The target was a DUF3291 domain-containing protein from Acidimicrobiia.

Target sequence: MQLAQVNVALPQAPLDQPVMAGFVKVVDDVNWLADKSPGLVWRLPPQHGPVTFGQLGDDEVIVTLSVWTHFEALQQYVYRSGHALFMQRRSRWFVPIGGFTTAMWWIDDGVLPSVEEGLSRLAHLRLHGPTPHAFSLRRQFDPEGADLR

Starting minibinder sequence: SDVVEINLDENQGPFALFFDYIGQVLINGPPEKKEEVREFLREFGREEGASRVRVIYEDDDDKEREVIVEVEQ

Modelled complex:
Amino acid sequence: MQLAQVNVALPQAPLDQPVMAGFVKVVDDVNWLADKSPGLVWRLPPQHGPVTFGQLGDDEVIVTLSVWTHFEALQQYVYRSGHALFMQRRSRWFVPIGGFTTAMWWIDDGVLPSVEEGLSRLAHLRLHGPTPHAFSLRRQFDPEGADLR
Amino acid sequence: SDVVEINLDENQGPFALFFDYIGQVLINGPPEKKEEVREFLREFGREEGASRVRVIYEDDDDKEREVIVEVEQ
């Protein structure tokens, strides 16, 4: 089993607008960091285009999606990338979102999630709270579905 | 004293997972990870010109908790 992770973000403006250029540059650095991170199995390439998440209405969202060998691999990447982003760029690139914006789940080795699956998992977490089907770092489950708290 | 606040339960798009990680470490992390997080918070406090960083989060029982980190001179 491997750990899949999805995040949605609601940008203030389209990514090709000048106000977003600082974020776009930092994302390139963060993606490069991910590619060098031990335990990365796969990440969704950057994409443009109309992706919506029904729980957030009709506004387009940015989806990030990745697969990792285990929790600590993801956690180390999250810490390094978030530290860099947070210390360098505290601009208002994104609209605040209520509720969960990140979900995790266990996926079989060699299987890659689709964007549709990632959004379905996040929707489940937002509607039901953490379960073995979709969970958060705050309330984690192992591959057999045992609550790690 | 100057105090800067971080609320780990405020979602900020791509930073949400970073905040979740920080909170998890503060609640349940091993001592070396807690110290790494505290040093990050001190670095943030220094850049903000603050003498203290007040971190607000919900614990495993959904109770609001806080951690105060003193920024070294």
């Amino acid at each position: 089993m491997q750990l899949a992770q999805v995040n949605v973000a609601l940008p203030q403006a389209p990514l090709d607008q000048p106000v977003m250029a600082g974020f776009v540059k930092v994302v390139d650095d963060v993606n490069w960091l991910a590619d060098k991170s031990p335990g990365l199995v796969w990440r969704l390439p950057p994409q443009h285009g109309p992706v919506t998440f029904g729980q957030l209405g009709d506004d387009e969202v940015i989806v990030t999606l990745s697969v990792w060998t285990h929790f600590e691999a993801l956690q180390q990447y999250v810490y390094r990338s978030g530290h860099a982003l947070f210390m360098q760029r505290r601009s208002r690139w994104f609209v605040p979102i209520g509720g969960f914006t990140t979900a995790m789940w266990w996926i079989d080795d060699g299987v890659l999630p689709s964007v549709e699956e990632g959004l379905s998992r996040l929707a489940h977490l937002r509607l039901h709270g953490p379960t073995p089907h979709a969970f958060s770092l705050r309330r984690q489950f192992d591959p057999e579905g045992a609550d790690l708290r | 004293s100057d105090v800067v606040e971080i609320n780990l339960d405020e979602n900020q798009g791509p930073f949400a997972l970073f905040f979740d990680y920080i909170g998890q470490v503060l609640i349940n992390g091993p001592p070396e990870k807690k110290e790494e997080v505290r040093e990050f918070l001190r670095e943030f406090g220094r850049e903000e010109g603050a003498s203290r960083v007040r971190v607000i989060y919900e614990d495993d029982d959904d109770k609001e908790r806080e951690v105060i980190v003193e920024v070294e001179q």

All the structures and outcomes described here were computed, and none was measured in an experiment.

The first trial was L17T/E36F/E58W. Leu17, on the binder's first helix, lay against target Gln5, Val78, Thr102 and Leu137, while binder Glu36 and Glu58 made backbone hydrogen bonds to target Tyr79 and Arg138, respectively. The variant ranked far lower than the starting design and could not be placed reliably on the target. Threonine may have been too small and polar for the leucine's site, but there were no contacts to confirm this.

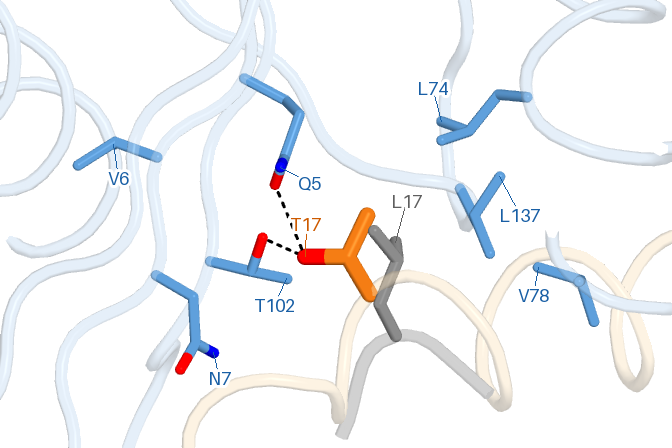
L17T, with the old side chain gray, the new one orange and target residues, including Gln5, Val78, Thr102 and Leu137, blue. Only one of the repeated predictions is pictured each time, with dashes for its possible hydrogen bonds; the discussion ignores those that don't recur across predictions.

In F19W/I22V/D59N, the original Phe19 touched target Phe86, Ile22 met target Tyr79, and Asp59 grazed target Arg138. Computed binding went down sharply. The tryptophan still reached Phe86, but Val22 and Asn59 had no lasting contact with the target. Shortening the isoleucine may have uncovered Tyr79, which also lost its packing against binder Glu36.

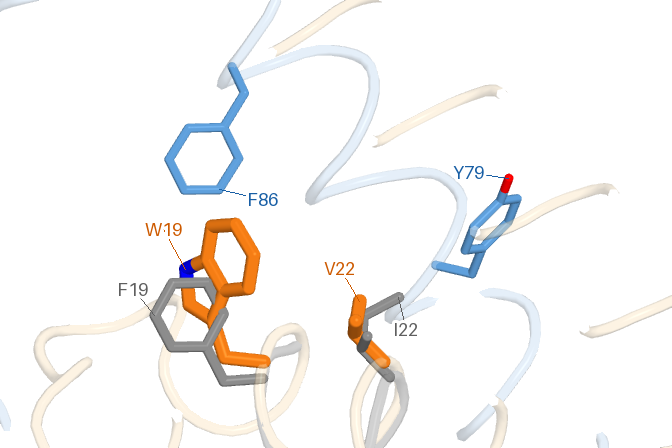
F19W and I22V beside target Tyr79 and Phe86.

Y21N/N28R/D60A replaced Tyr21, which rested on target Gln75, Tyr79 and Leu137, along with Asn28, which brushed target Arg149, and Asp60, which formed a salt bridge with it. Predicted affinity decreased greatly, and no dependable binding arrangement emerged. Losing either the aromatic ring or the charge pair could have been responsible.

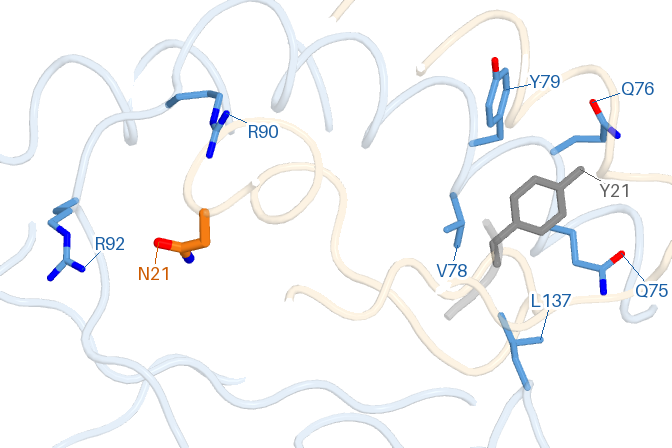
Y21N laid onto the earlier design's pose, near target Gln75, Tyr79 and Leu137.

Q24L changed a first-helix glutamine at the fringe of target Leu137, Arg138, Gln140 and Arg149. This design ranked higher and became the running best. Leu24 only skimmed target Gln75, Leu137, Arg138 and Gln140, so the contacts did not explain the gain. Leucine may have steadied the helix or better suited the nonpolar Leu137 nearby.

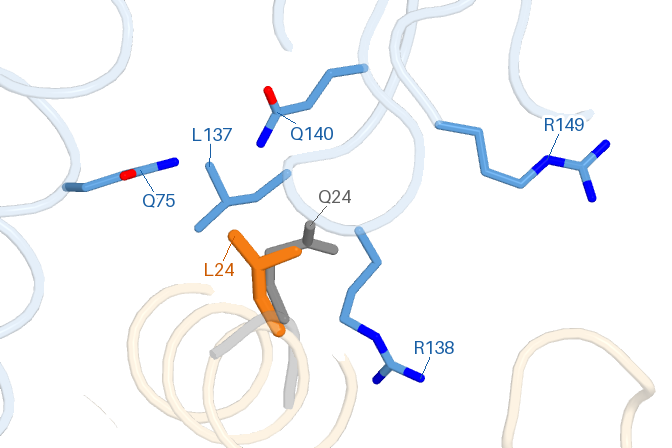
Q24L with target Gln75, Leu137, Arg138, Gln140 and Arg149.

Next came I27V/F40L/E58F. Phe40, on the binder's second helix, covered target His83, Phe86 and Met87, while binder Ile27 brushed target Arg138 and Glu58 bonded to it through the backbone. Together the edits were expected to reduce affinity greatly. The backbone bond survived, but Val27 lost touch with the target and Leu40 no longer reached Met87, suggesting that leucine was too small to span this patch.

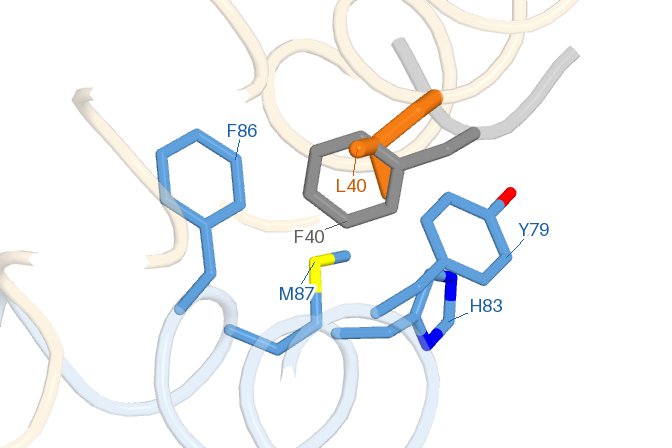
F40L against target Tyr79, His83, Phe86 and Met87.

F18Y/D20T altered Phe18, which nestled among target Val78, Tyr79, Gly82, His83 and Phe86, and Asp20, which lay on target Leu137 and Arg138. The pair ranked far below the running best. Thr20 kept both neighbours, whereas Tyr18 settled on target Val78, Ser81 and Gly82, away from the aromatic residues. The close fit over the glycine probably left little room for a hydroxyl, though removing the negative charge beside Arg138 may also have mattered.

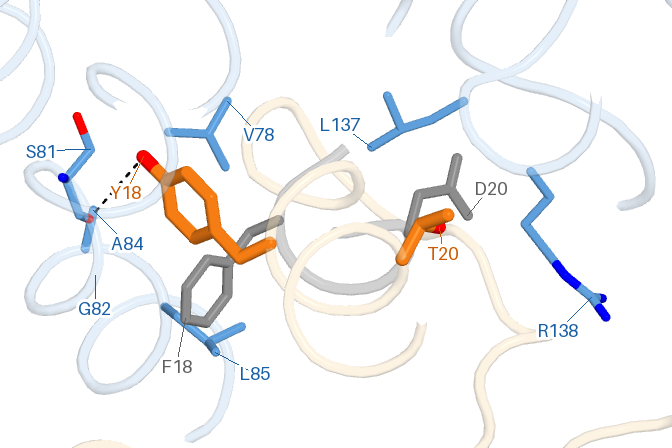
F18Y and D20T with target Val78, Ser81, Gly82, Leu137 and Arg138.

E43W replaced a second-helix glutamate that hydrogen-bonded to target His83 and leaned on Met87. There was a large decrease in predicted affinity. Tryptophan touched both residues but made no hydrogen bond, and binder Phe18, Tyr21 and Ile22 each lost some packing. The bulky ring apparently sacrificed a useful polar interaction and disturbed the seating of the neighbouring helix.

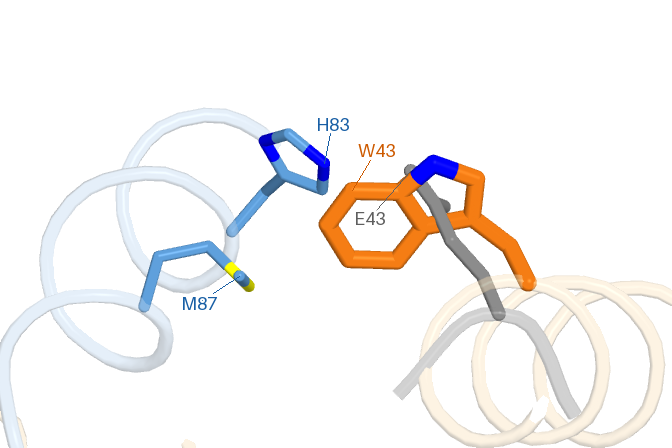
E43W beside target His83 and Met87.

A16V/L17K/E48D returned to Leu17 and its site among target Gln5, Val78, Thr102 and Leu137. Binder Ala16 lightly touched target Asn7, Thr101 and Thr102, and Glu48 grazed target Arg89. Computed binding fell steeply. Lys17 kept Val78 and Thr102 but lost Gln5 and Leu137, while the other new side chains stayed marginal. Placing a charge in this partly nonpolar site was a likely cost.

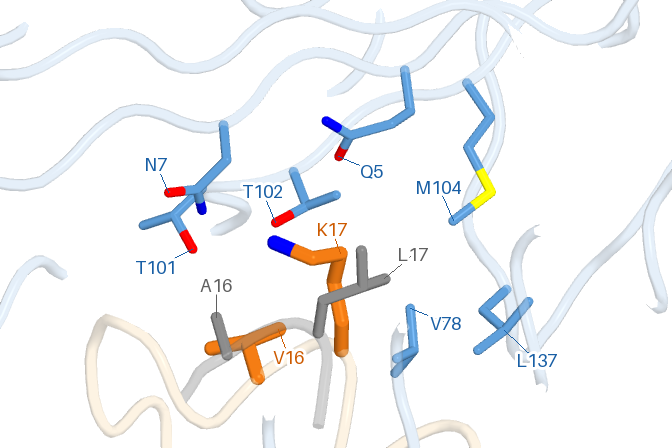
L17K and A16V near target Gln5, Asn7, Val78, Thr101, Thr102 and Leu137.

F15W/A16G/D20P involved Phe15, a loop residue lying on target Leu85, Phe86 and Arg89, the lightly engaged Ala16, and Asp20 beside target Leu137 and Arg138. The result ranked much lower. Contacts changed too little to explain this, although Pro20 lost Arg138. Glycine and proline both tend to destabilize helices, so the binder's first helix may have suffered.

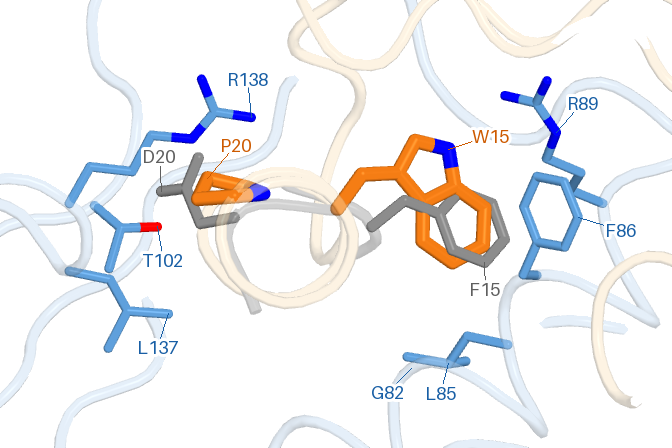
F15W and D20P with target Leu85, Phe86, Arg89, Leu137 and Arg138.

Before Y21F/E36K/F44L, binder Tyr21 touched target Gln75, Tyr79 and Leu137, Glu36 also met Tyr79, and Phe44 covered target Phe86 and Met87. Predicted affinity decreased markedly. The binder shifted on the target, with Phe21 and Lys36 both off Tyr79 and Leu44 retaining only Phe86. A looser hold along the target's helical face plausibly allowed the slide, though no single edit could be blamed.

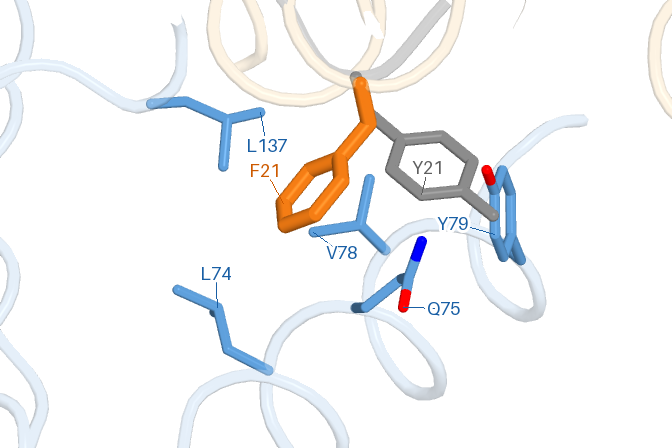
Y21F among target Leu74, Gln75, Val78, Tyr79 and Leu137.

I6T/L24D/F40A changed Ile6, a strand residue against target Phe86, the peripheral Leu24, and Phe40 over target His83, Phe86 and Met87. Computed binding went far down. Thr6 kept its contact and Asp24 rested on target Leu137, but Ala40 hardly reached the surface. As with leucine at position 40, the missing ring was a likely contributor.

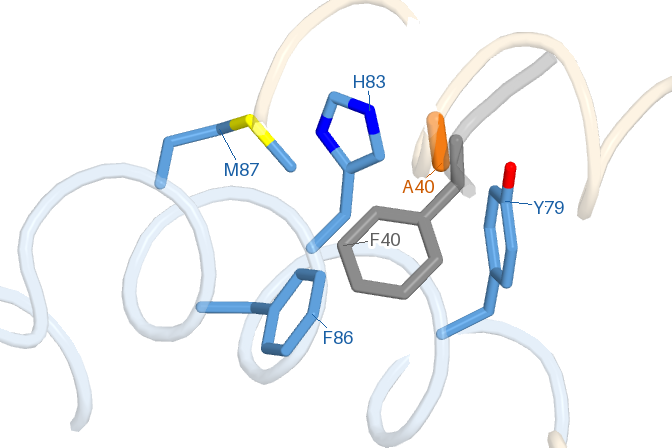
F40A facing target Tyr79, His83, Phe86 and Met87.

P14G/E47K/K63N edited a loop proline on target Leu85 and Phe94, a helical glutamate on target Met87, and a strand lysine without a steady partner. Predicted affinity increased, and all three edits joined Q24L in the running best. Gly14 just brushed target Ala9 and Phe94, Lys47 kept Met87 despite lying near the positive target Arg90, and Asn63 remained unengaged. Binder Asn11 gained a hydrogen bond to target Thr101, perhaps because glycine let the loop settle differently, though that edit was never tested alone.

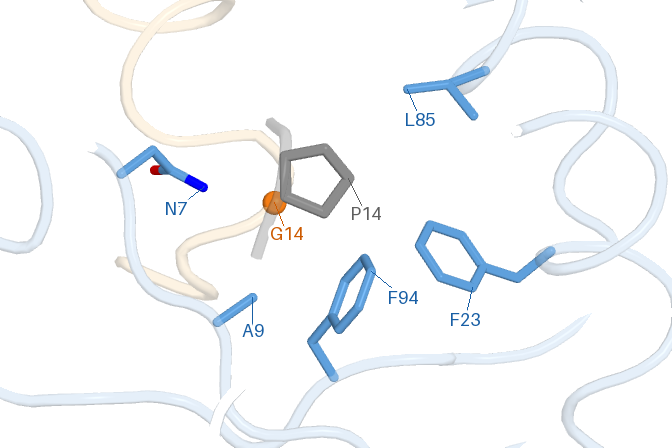
P14G near target Ala9, Leu85 and Phe94.

N11F replaced that loop asparagine, which hydrogen-bonded to target Thr101 and the backbone of Gly99 and paired main chain to main chain with Ile97. The variant ranked lower. Phe11 gave up all these bonds and lay on target Phe86, which lost contact with binder Ile6 and Phe18. The edit seemed to trade a polar anchor for competition over an already occupied surface.

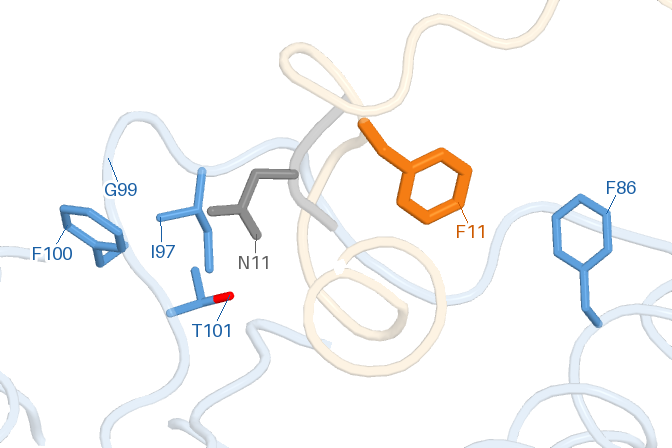
N11F with target Phe86, Ile97, Gly99 and Thr101.

In Q12F/G23A, the loop's Gln12 had touched target Arg92, while Gly23 in the first helix had no regular contact. Computed binding went up, and both edits were carried forward. Phe12 kept Arg92 and added target Phe94 and Pro96, Ala23 reached target Arg138, and binder Phe15 picked up target Trp93. An aromatic ring suits such flat, nonpolar neighbours, and alanine favors a helix more than glycine does, so either edit or both could have helped.

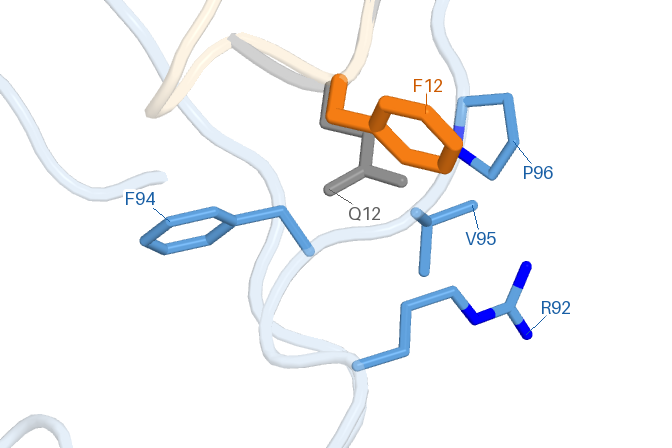
Q12F beside target Arg92, Phe94, Val95 and Pro96.

L17E/F40L/E43Y revisited Leu17, among target Gln5, Val78, Thr102 and Leu137, together with Phe40 and Glu43, which shared target His83 and Met87. The combination was expected to reduce affinity substantially. Glu17 gained a hydrogen bond to Gln5 but left Leu137, Leu40 lost target Phe86, and Tyr43 made no bond to His83. The new polar contact probably could not repay the lost packing and the cost of partly burying a charge.

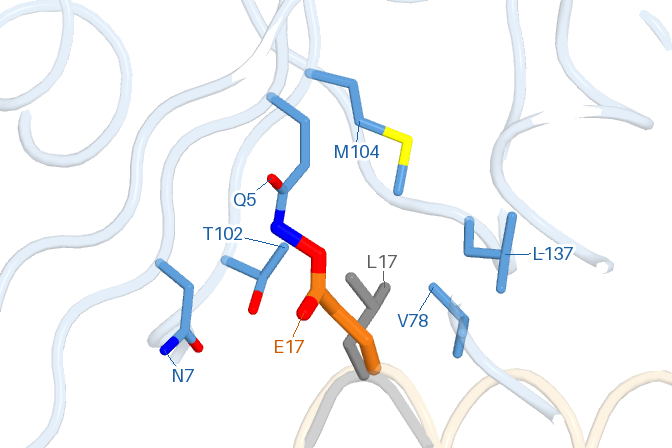
L17E among target Gln5, Val78, Thr102 and Leu137.

F18W/F44H exchanged two binder rings, Phe18 on target Tyr79, Gly82, His83 and Phe86, and Phe44 on target Phe86 and Met87. It ranked far lower than the running best. Trp18 kept its neighbours and added target Val78, but His44 lost Met87 and binder Glu36 came off Tyr79. Tryptophan may have crowded its site, or histidine may have been too polar for its patch.

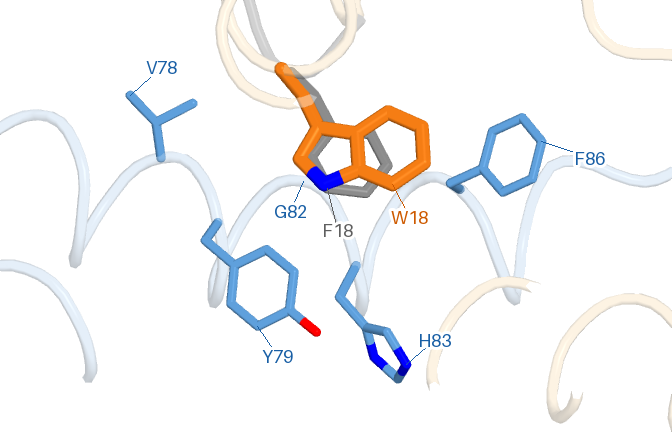
F18W against target Val78, Tyr79, Gly82, His83 and Phe86.

G13T put a side chain on the loop glycine whose backbone hydrogen-bonded to target Asn7. Predicted affinity decreased. Thr13 instead touched target Phe94 and Pro96 and bonded to the backbone of Val95, while binder Phe15 lost target Trp93 and Phe94. The branched side chain probably forced a less favorable path on the loop.

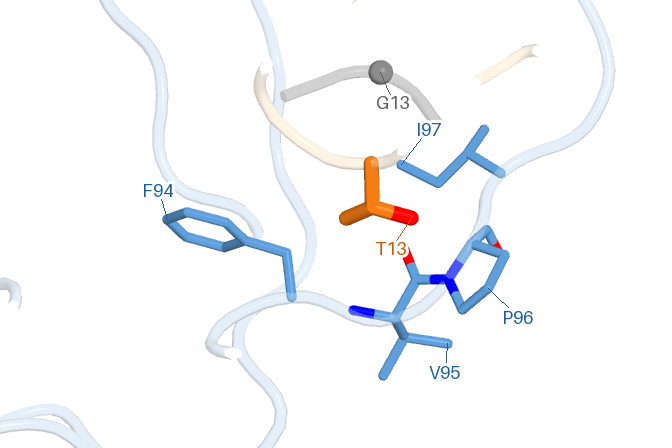
G13T, with the old binder laid onto the new pose, near target Phe94, Val95, Pro96 and Ile97.

K47W replaced the lysine that rested on target Met87, close to Arg90. Computed binding went down. Trp47 kept Met87 and removed the pairing of like charges, but binder Phe15 lost target Trp93, and binder Asp60 lost its salt bridge, by then made with target Arg138. The local contacts offered no explanation, although the larger ring may have nudged the whole binder.

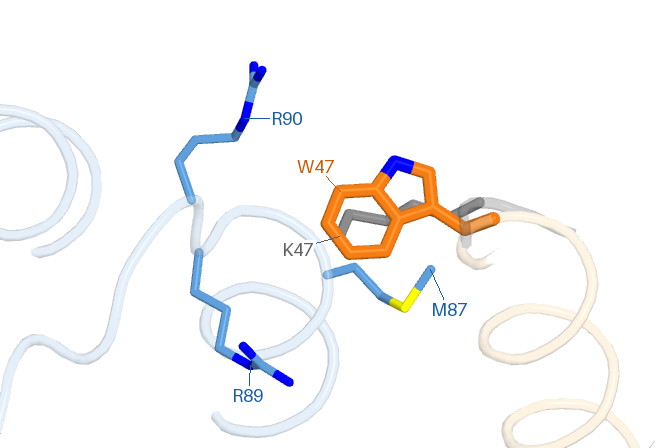
K47W with target Met87, Arg89 and Arg90.

The best design overall carried Q12F/P14G/G23A/Q24L/E47K/K63N. It ranked far higher than the start, and its interface was predicted with confidence.

Final sequence: SDVVEINLDENFGGFALFFDYIALVLINGPPEKKEEVREFLREFGRKEGASRVRVIYEDDDDNEREVIVEVEQ

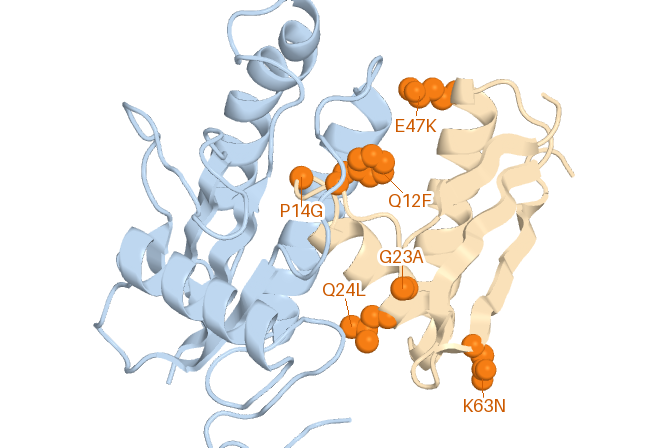
The final complex, with the target pale blue, the binder pale orange and the side chains that differ from the start as orange spheres.

Taken together, the predictions favored a broad nonpolar cover for the target's helical face from Val78 to Met87. The binder supplied it with phenylalanines at 15, 18, 19, 40 and 44, supported by Ile6 on target Phe86 and by Tyr21 and Ile22 on target Tyr79. Position 17 fared best with leucine, reaching between target Val78, Thr102 and Leu137. Most of these preferences were inferred from combined edits. Single edits gave firmer support to binder Asn11 for bonding to the target's Ile97 to Thr101 loop, Gly13 for the backbone bond to target Asn7, Glu43 for the bond to target His83, and leucine over glutamine at 24.

The predictions also favored designs with phenylalanine at 12 against target Phe94 and Pro96, glycine at 14 and alanine at 23, with binder Asp20 and Asp60 retained beside target Arg138. They disfavored variants carrying polar or charged residues at 17, smaller side chains at 21, 22, 40 or 44, helix breakers in the first helix, or tryptophan at any position tried. New contacts generally did not pay when they displaced established packing or hydrogen bonds.